An aspartate on a helix of Cmr5, a type III-B CRISPR module-associated protein from Bacteroidaceae, marked the site addressed here, along with a valine-rich patch and a polar loop. The binder was a nanobody. All structures and outcomes below were predicted by computation, and none was measured in an assay.

Target: MKIKNEYIQKAVEALTQSAIVVNEGYNSVFKGYISGLGASIIQAGLLPSVILYENSPSSRDDKGKVIDAIVYMLVHQFQYTGLKDTSLSNYIISEHLNGNEYKLLLDINEALVAIKLALRMFNSQED

Starting nanobody: QVQLVESGGGLVQPGRSLRLSCAASGYTFSAIRMAWYRQAPGKQRELVASIWNDGDTNYADSVKGRFTISRDNGKNTVYLQMNSLKPEDTAVYYCNVNGRNYWGQGTQVTVSS

In silico complex, binder last:
Amino acid sequence: MKIKNEYIQKAVEALTQSAIVVNEGYNSVFKGYISGLGASIIQAGLLPSVILYENSPSSRDDKGKVIDAIVYMLVHQFQYTGLKDTSLSNYIISEHLNGNEYKLLLDINEALVAIKLALRMFNSQED
Amino acid sequence: QVQLVESGGGLVQPGRSLRLSCAASGYTFSAIRMAWYRQAPGKQRELVASIWNDGDTNYADSVKGRFTISRDNGKNTVYLQMNSLKPEDTAVYYCNVNGRNYWGQGTQVTVSS
């Protein structure tokens, strides 16, 4: 899969808007969270993976911030404007019922790759 | 943890106004979007209004033209100005951050003649 340069630029915005990146740095746990989400989608499926991450306990460096970054990408890069009014999990359910889940899955995977690459532009920090 | 504290509810007569507020506090987080939901007894929680960090807003059809959502730039605070209140607006109102499934205690709004 070739990733477009504009996706990486938008992923930089997503990382800062989600507060994964603060003052040009990020907690190193986010490397694992991002890779773990990608693996979980393959192993357990899209919806279960999003539900688990979306509902993680809120904290400074919680897994839910990865979902926040993906949502930002989907809305502002991939033009999923309907996502603005609902959770990603509810949106996935709606797209599945309408037969559109596969395209959403592909776009989420592209967003994850872009986020993973963009994260390398910042300073990794131990928690 | 993130804490959500809703306030501003009360008992009012039809046609009157209320202004709700919600402060989100706790660990560092970014409020890309904030929203108000409401839940009447025996009903499911429903979206009332949402506002994104770029200022884009959306409203349920039942409240368009009567309710206005706003947020304080630089703070994780969201407001709901509720004008021309009707008995069917009676519910517990909850704020929400980033569409994630965690909620505060809510604030009761009761509209009765």
């Amino acid at each position: 899969m070739k990733i477009k340069n504009e996706y990486i630029q938008k992923a930089v915005e997503a990382l800062t808007q989600s507060a994964i990146v603060v003052n040009e740095g990020y907690n190193s746990v986010f490397k694992g969270y991002i890779s773990g989400l990608g693996a979980s989608i393959i192993q357990a499926g899209l919806l279960p993976s999003v539900i688990l991450y979306e509902n993680s306990p809120s904290s400074r460096d919680d897994k839910g911030k990865v979902i926040d970054a993906i949502v930002y990408m989907l809305v502002h890069q991939f033009q999923y404007t309907g996502l603005k009014d609902t959770s990603l999990s509810n949106y996935i359910i709606s797209e599945h019922l309408n037969g559109n889940e596969y395209k959403l899955l592909l776009d989420i995977n592209e967003a994850l790759v872009a986020i993973k690459l963009a994260l390398r532009m910042f300073n990794s920090q131990e928690d | 943890q993130v804490q959500l504290v809703e306030s501003g509810g009360g008992l009012v007569q039809p046609g009157r106004s209320l202004r709700l507020s919600c402060a989100a506090s706790g660990y560092t987080f970014s409020a890309i979007r904030m929203a108000w939901y409401r839940q009447a007894p025996g009903k499911q929680r429903e979206l009332v209004a949402s506002i994104w960090n770029d200022g884009d807003t959306n409203y349920a059809d039942s409240v368009k033209g009567r309710f206005t959502i706003s947020r304080d730039n630089g703070k994780n605070t969201v407001y709901l100005q509720m004008n021309s209140l009707k008995p069917e607006d009676t519910a517990v109102y909850y704020c929400n951050v980033n569409g994630r499934n965690y909620w505060g205690q809510g604030t009761q709004v009761t509209v009765s003649s």

Numbering runs sequentially along each chain, and residues belong to the nanobody unless labeled target or Cmr5. Initially the aspartate, target D68, was met by I32 of CDR1 and by N98 and R100 of CDR3.

## Candidate 1: R33K+S50I

R33 hydrogen-bonded to the backbone of target K84, while S50 grazed target K84 and D85. Modeling suggested that, upon R33K+S50I, the binder lost affinity. K33 bonded to the target T86 backbone instead, and I50 added no packing. Lysine may have substituted poorly for arginine's broad guanidinium group, but neither mutation was tested alone.

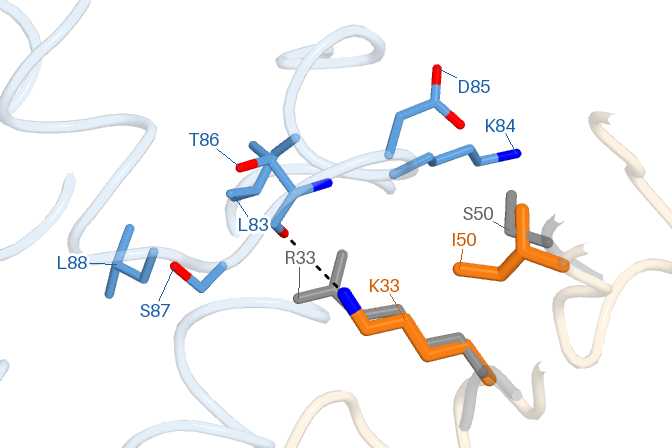
R33K+S50I near target K84, D85 and T86, with old side chains gray, new ones orange and target residues blue. In every panel, a dashed line is a polar contact in that particular model; the text follows the consensus of the predictions, so the two can differ.

## Candidate 2: W52Q+G99H+N101D

In CDR2, W52 lay against target V75 and K84 and bonded to the latter's backbone. G99 skimmed target E54 and S87, and N101 hydrogen-bonded to target N55. The mutations likely made the nanobody a far looser binder than the start. No reliable pose emerged, perhaps partly because glutamine lacked tryptophan's nonpolar face.

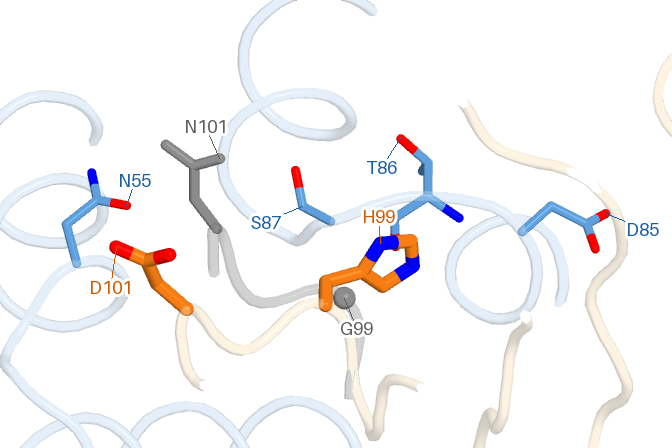
G99H and N101D near target N55, D85, T86 and S87.

## Candidate 3: W52M+N58H

W52 was replaced again, now together with N58, which rested on target D85. The pair was predicted to destabilize the complex greatly, and the nanobody could not be placed with confidence. A flexible hydrophobic chain may have been no substitute for a ring, although N58H could also have been responsible.

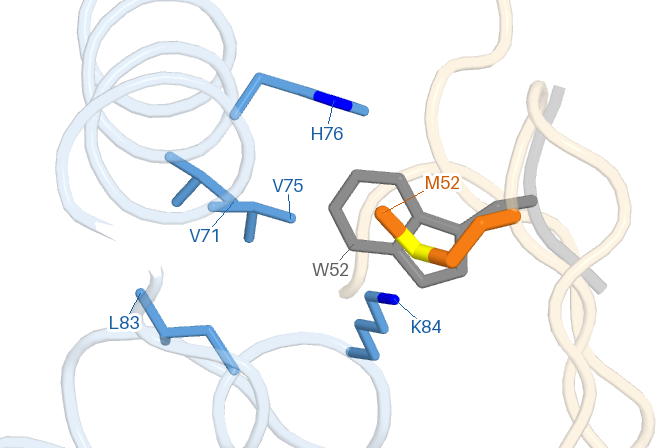
W52M near target V71, V75, H76 and K84.

## Candidate 4: Y27W+S30A

In CDR1, Y27 lightly touched target S58, and S30 target Q17. Modeling suggested that the mutated binder roughly retained its affinity. W27 leaned on target R60, while A30 made only glancing contacts. The added packing brought no evident net benefit, and the starting design was kept.

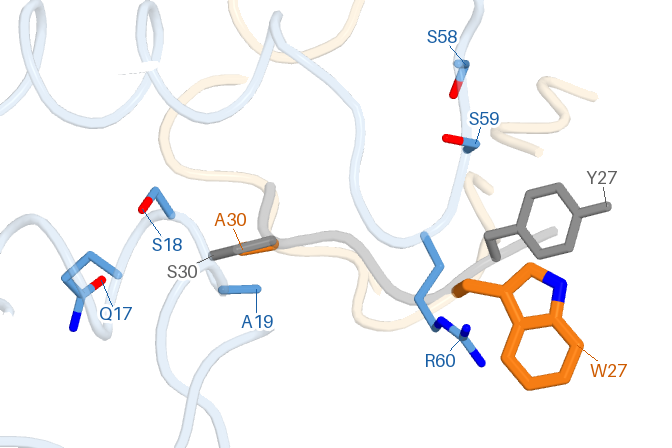
Y27W+S30A near target Q17, S18, S58 and R60.

## Candidate 5: R33K+S50G+N58D

R33, S50 and N58 all faced target K84 or D85. Their replacement likely made the nanobody a looser binder. K33 and D58 kept only faint contacts and G50 had none that lasted, although S30 settled against target Q17. Losing the arginine's backbone bond and placing an acid beside target D85 were both plausible costs.

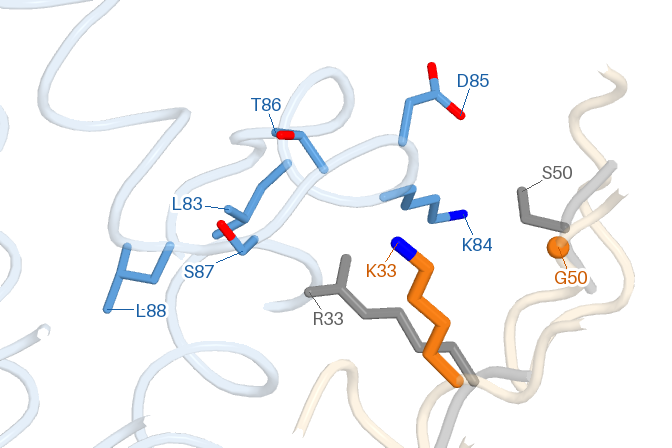
R33K and S50G near target K84, D85 and T86.

## Candidate 6: F29I

F29 in CDR1 only brushed target A19 and K65. F29I left the computed stability of the complex about unchanged and was not carried forward. Isoleucine made no persistent contact, suggesting that the ring had contributed little directly to this interface.

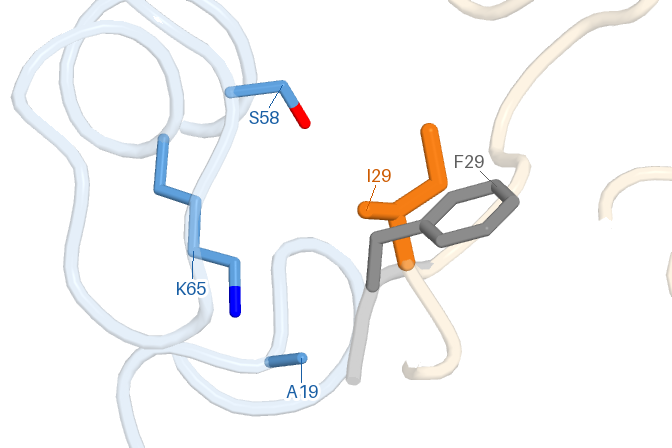
F29I near target A19, S58 and K65.

## Candidate 7: N98K+Y102H

In CDR3, N98 hydrogen-bonded to target D68, and Y102 grazed target S58. Modeling suggested that, upon N98K+Y102H, the binder gained affinity, making this the best design so far.

The pose shifted. K98 bonded to the backbone of target K84 and D85, and H102 met target P57. Target D68 acquired a salt bridge from R33 and a hydrogen bond from S30, while R33, W52 and N101 lost their earlier hydrogen bonds. Giving the aspartate another charged partner may have outweighed those losses, though neither mutation could be credited alone.

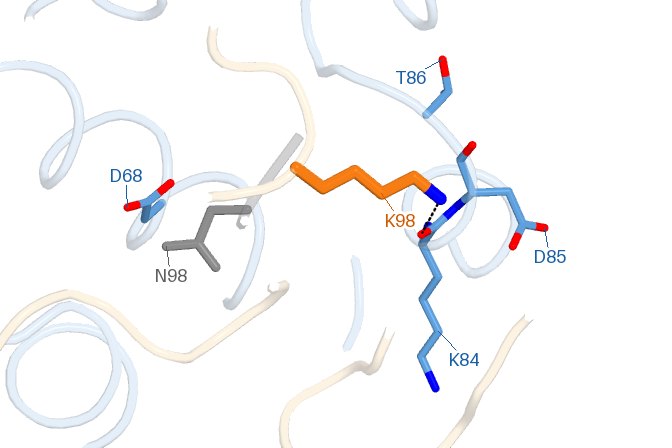
N98K near target D68, K84, D85 and T86.

## Candidate 8: W52F

W52 now covered target V71, V75, H76 and K84 and hydrogen-bonded to that histidine. W52F likely made the nanobody a tighter binder, and it was carried forward. Phenylalanine kept the packing without the bond. A31 gained a backbone bond with target Q17, while K98 lost its bond to target K84. The smaller ring perhaps fitted the valine patch more comfortably.

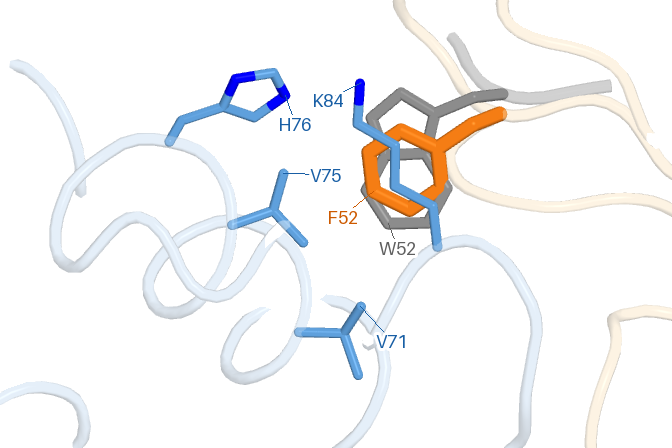
W52F near target V71, V75, H76 and K84.

## Candidate 9: R33G+M34I+H102Y

R33 paired with target D68, lay on target V71 and bonded to the target T86 backbone. M34 had no lasting contact, and H102 lined target N55, S56 and P57. The three mutations were predicted to destabilize the complex severely, leaving no dependable pose. Removing the well-connected arginine side chain seemed the likeliest cause.

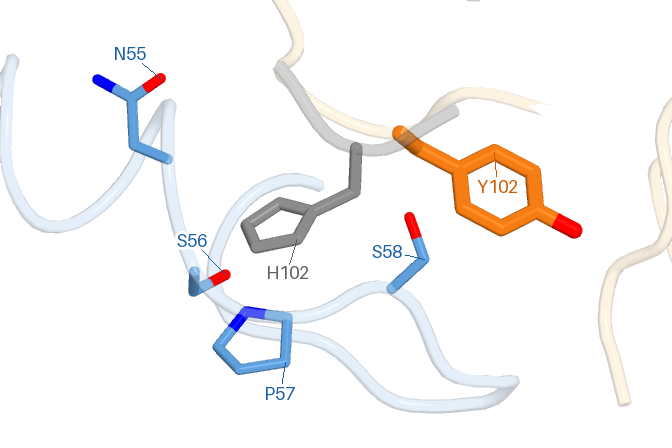
H102Y near target N55, S56, P57 and S58.

## Candidate 10: F29I

In the best design so far, F29 just reached target A19. Modeling suggested that, upon F29I, the binder lost much of its affinity, and its placement became uncertain. Target contacts did not explain this. Because the starting design had tolerated the same mutation, the ring may have supported a CDR1 shape needed only in the newer pose.

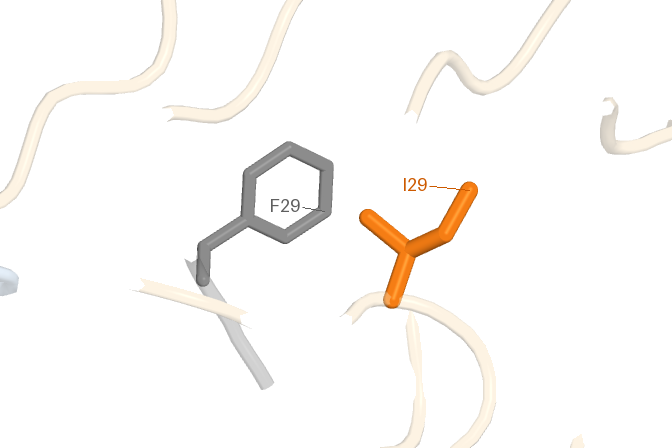
F29I, with the variant laid onto the earlier design's pose.

## Candidate 11: R33K+R100Q+N101E

Both arginines formed salt bridges with target D68, and R100 also with target D62, while N101 skimmed target N55. The mutations likely made a far looser binder, for which no trustworthy pose was found. Removing a positive charge and adding a negative one probably suited these aspartates poorly.

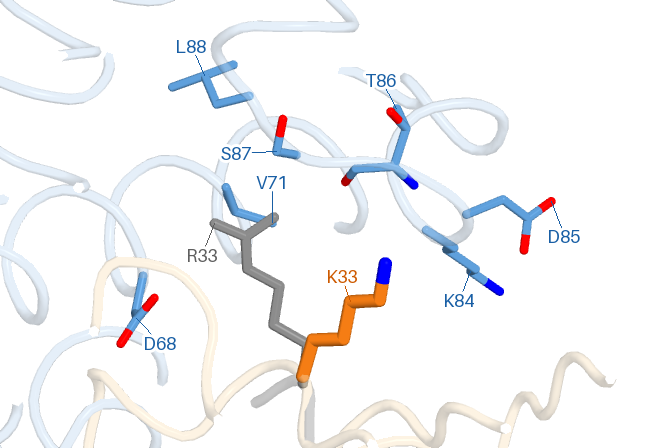
R33K, laid onto the earlier design's pose, near target D68, V71 and T86.

## Candidate 12: R33Y+R100K

The same two partners of target D68 became tyrosine and lysine. This was predicted to destabilize the complex greatly, and new contacts could not be assigned. Tyrosine lacked the charge, and lysine may have been unable to span two carboxylates as arginine had.

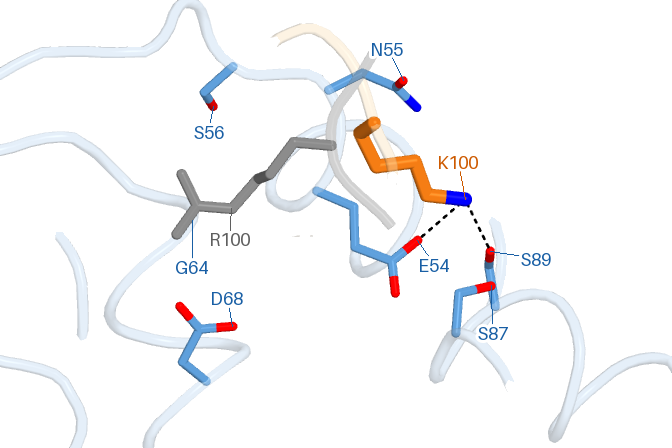
R100K near target E54, S56, G64 and D68.

## Candidate 13: S30N+R100Q

S30 touched target S18 and hydrogen-bonded to target D68, while R100 bridged target D62 and D68. Modeling suggested a large loss of affinity upon S30N+R100Q, with no settled pose. R33 remained, so one arginine was apparently insufficient, though the larger asparagine may also have crowded the site.

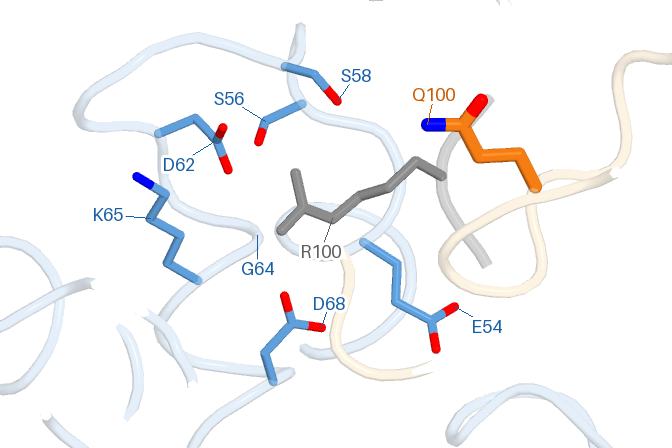
R100Q near target D62, G64 and D68.

## Candidate 14: F29R+F52L

F29 lay at the fringe, by target A19, whereas F52 covered the patch around target V71 and V75. Replacing both likely made the nanobody a far looser binder, without a credible pose. Leucine may have covered the patch poorly, but losing F29 alone had already appeared costly in this background.

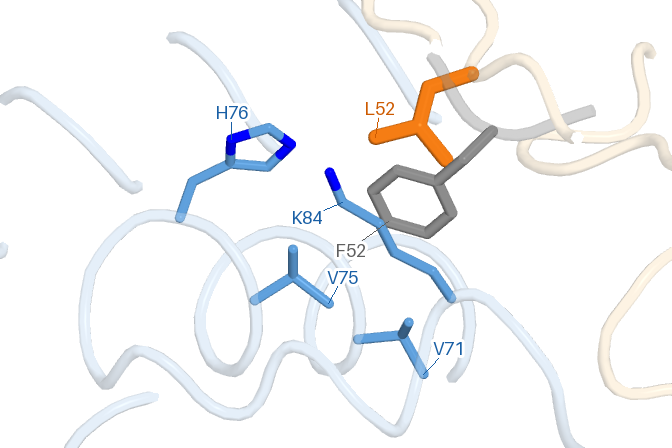
F52L near target V71, V75, H76 and K84.

## Candidate 15: T28V+I32Y+G99Y

T28 contacted target A19 and K65, I32 nestled among target Q17, S18, D68 and Y72, and G99 grazed target E54, N55 and S87. The mutations were predicted to destabilize the complex severely. With no reliable pose to inspect, crowding by the bulky tyrosines remained a conjecture.

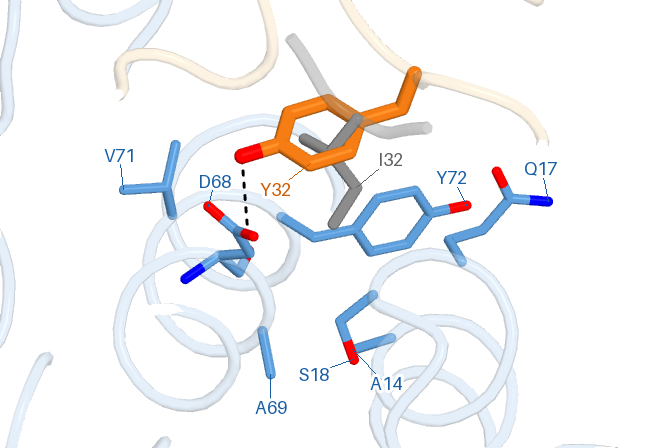
I32Y near target Q17, S18, D68 and Y72.

## Candidate 16: M34I+V97H+H102Y

M34 made no sustained contact, V97 brushed target S58 and D68, and H102 lay along target N55 to P57, bonding to the backbone there. Modeling suggested that the mutated binder gained affinity, and it became the best design so far.

H97 hydrogen-bonded to target S58, Y102 kept the loop packing without the bond, and I34 stayed out of steady contact. N53 bonded to target Q17 as A31 let go, and R100 moved its hydrogen bond from the backbone of target G64 to that of target S56. Histidine plausibly suited the polar loop better than valine, but its effect was not isolated. Since M34I and H102Y were accommodated here, suspicion in candidate 9 fell more firmly on R33G.

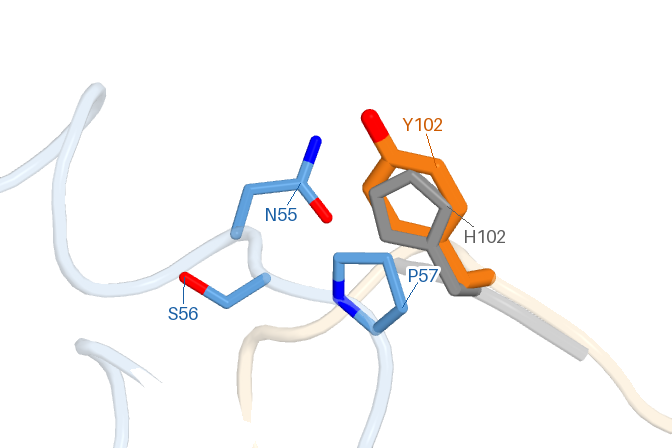
H102Y near target N55, S56 and P57.

## Candidate 17: F52W

F52 still rested on target V71, V75, H76 and K84. Restoring tryptophan likely made the nanobody a looser binder, so phenylalanine stayed. W52 regained the bond to target H76, but Y27, T28 and D54 lost packing against target S58, V22 and H76, respectively. As candidate 8 had implied, fit seemed to matter more here than an extra hydrogen bond.

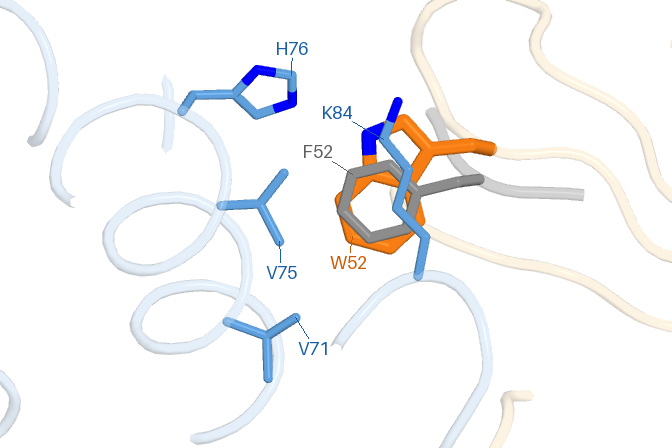
F52W near target V71, V75, H76 and K84.

## Candidate 18: G26D+Y27G

The G26 backbone bonded to target R60, and Y27 stretched along target S58 to R60, hydrogen-bonding to the first of these. The pair of mutations was predicted to destabilize the complex. Neither new residue held a contact, and T28 lost target A19 and K65. Removing the ring and moving the glycine probably loosened this stretch of CDR1 from Cmr5.

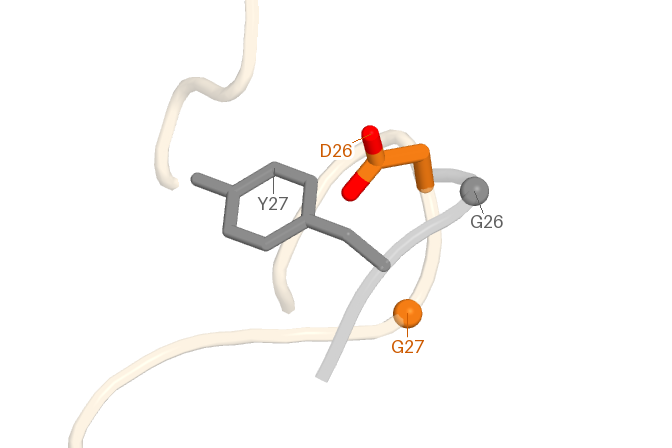
G26D+Y27G, with the old binder laid onto the new pose.

## What the predictions favored

Candidate 16 was the best overall, with far better predicted binding than the start. It carried M34I+W52F+V97H+N98K, position 102 having returned to tyrosine.

Final nanobody: QVQLVESGGGLVQPGRSLRLSCAASGYTFSAIRIAWYRQAPGKQRELVASIFNDGDTNYADSVKGRFTISRDNGKNTVYLQMNSLKPEDTAVYYCNHKGRNYWGQGTQVTVSS

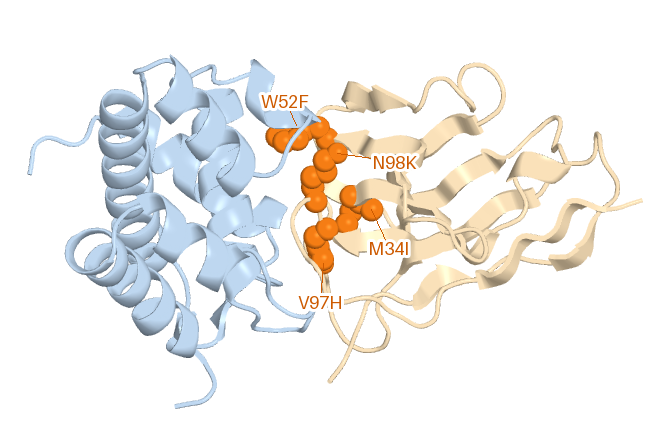
The final complex, with Cmr5 pale blue, the nanobody pale orange and side chains differing from the start as orange spheres.

The predictions favored arginines at 33 and 100, which shared target D68 and reached target E54 and D62, respectively. Small, polar S30 and aliphatic I32 completed that center. On the valine patch, phenylalanine at 52 was twice preferred to tryptophan, with D54 and D56 nearby pairing with target K84. The loop from target N55 to R60 accepted rings and hydrogen-bonding groups at 27, 97 and 102. K98, which ended against target T86, and H97 were each favored only as part of a combination.

The models argued against replacing either arginine, removing the ring at 52 or adding bulk at 32 and 99, although that evidence came from combined mutations. Once the pose had shifted, they also favored keeping the G26 and Y27 pair, and even F29, which scarcely touched Cmr5.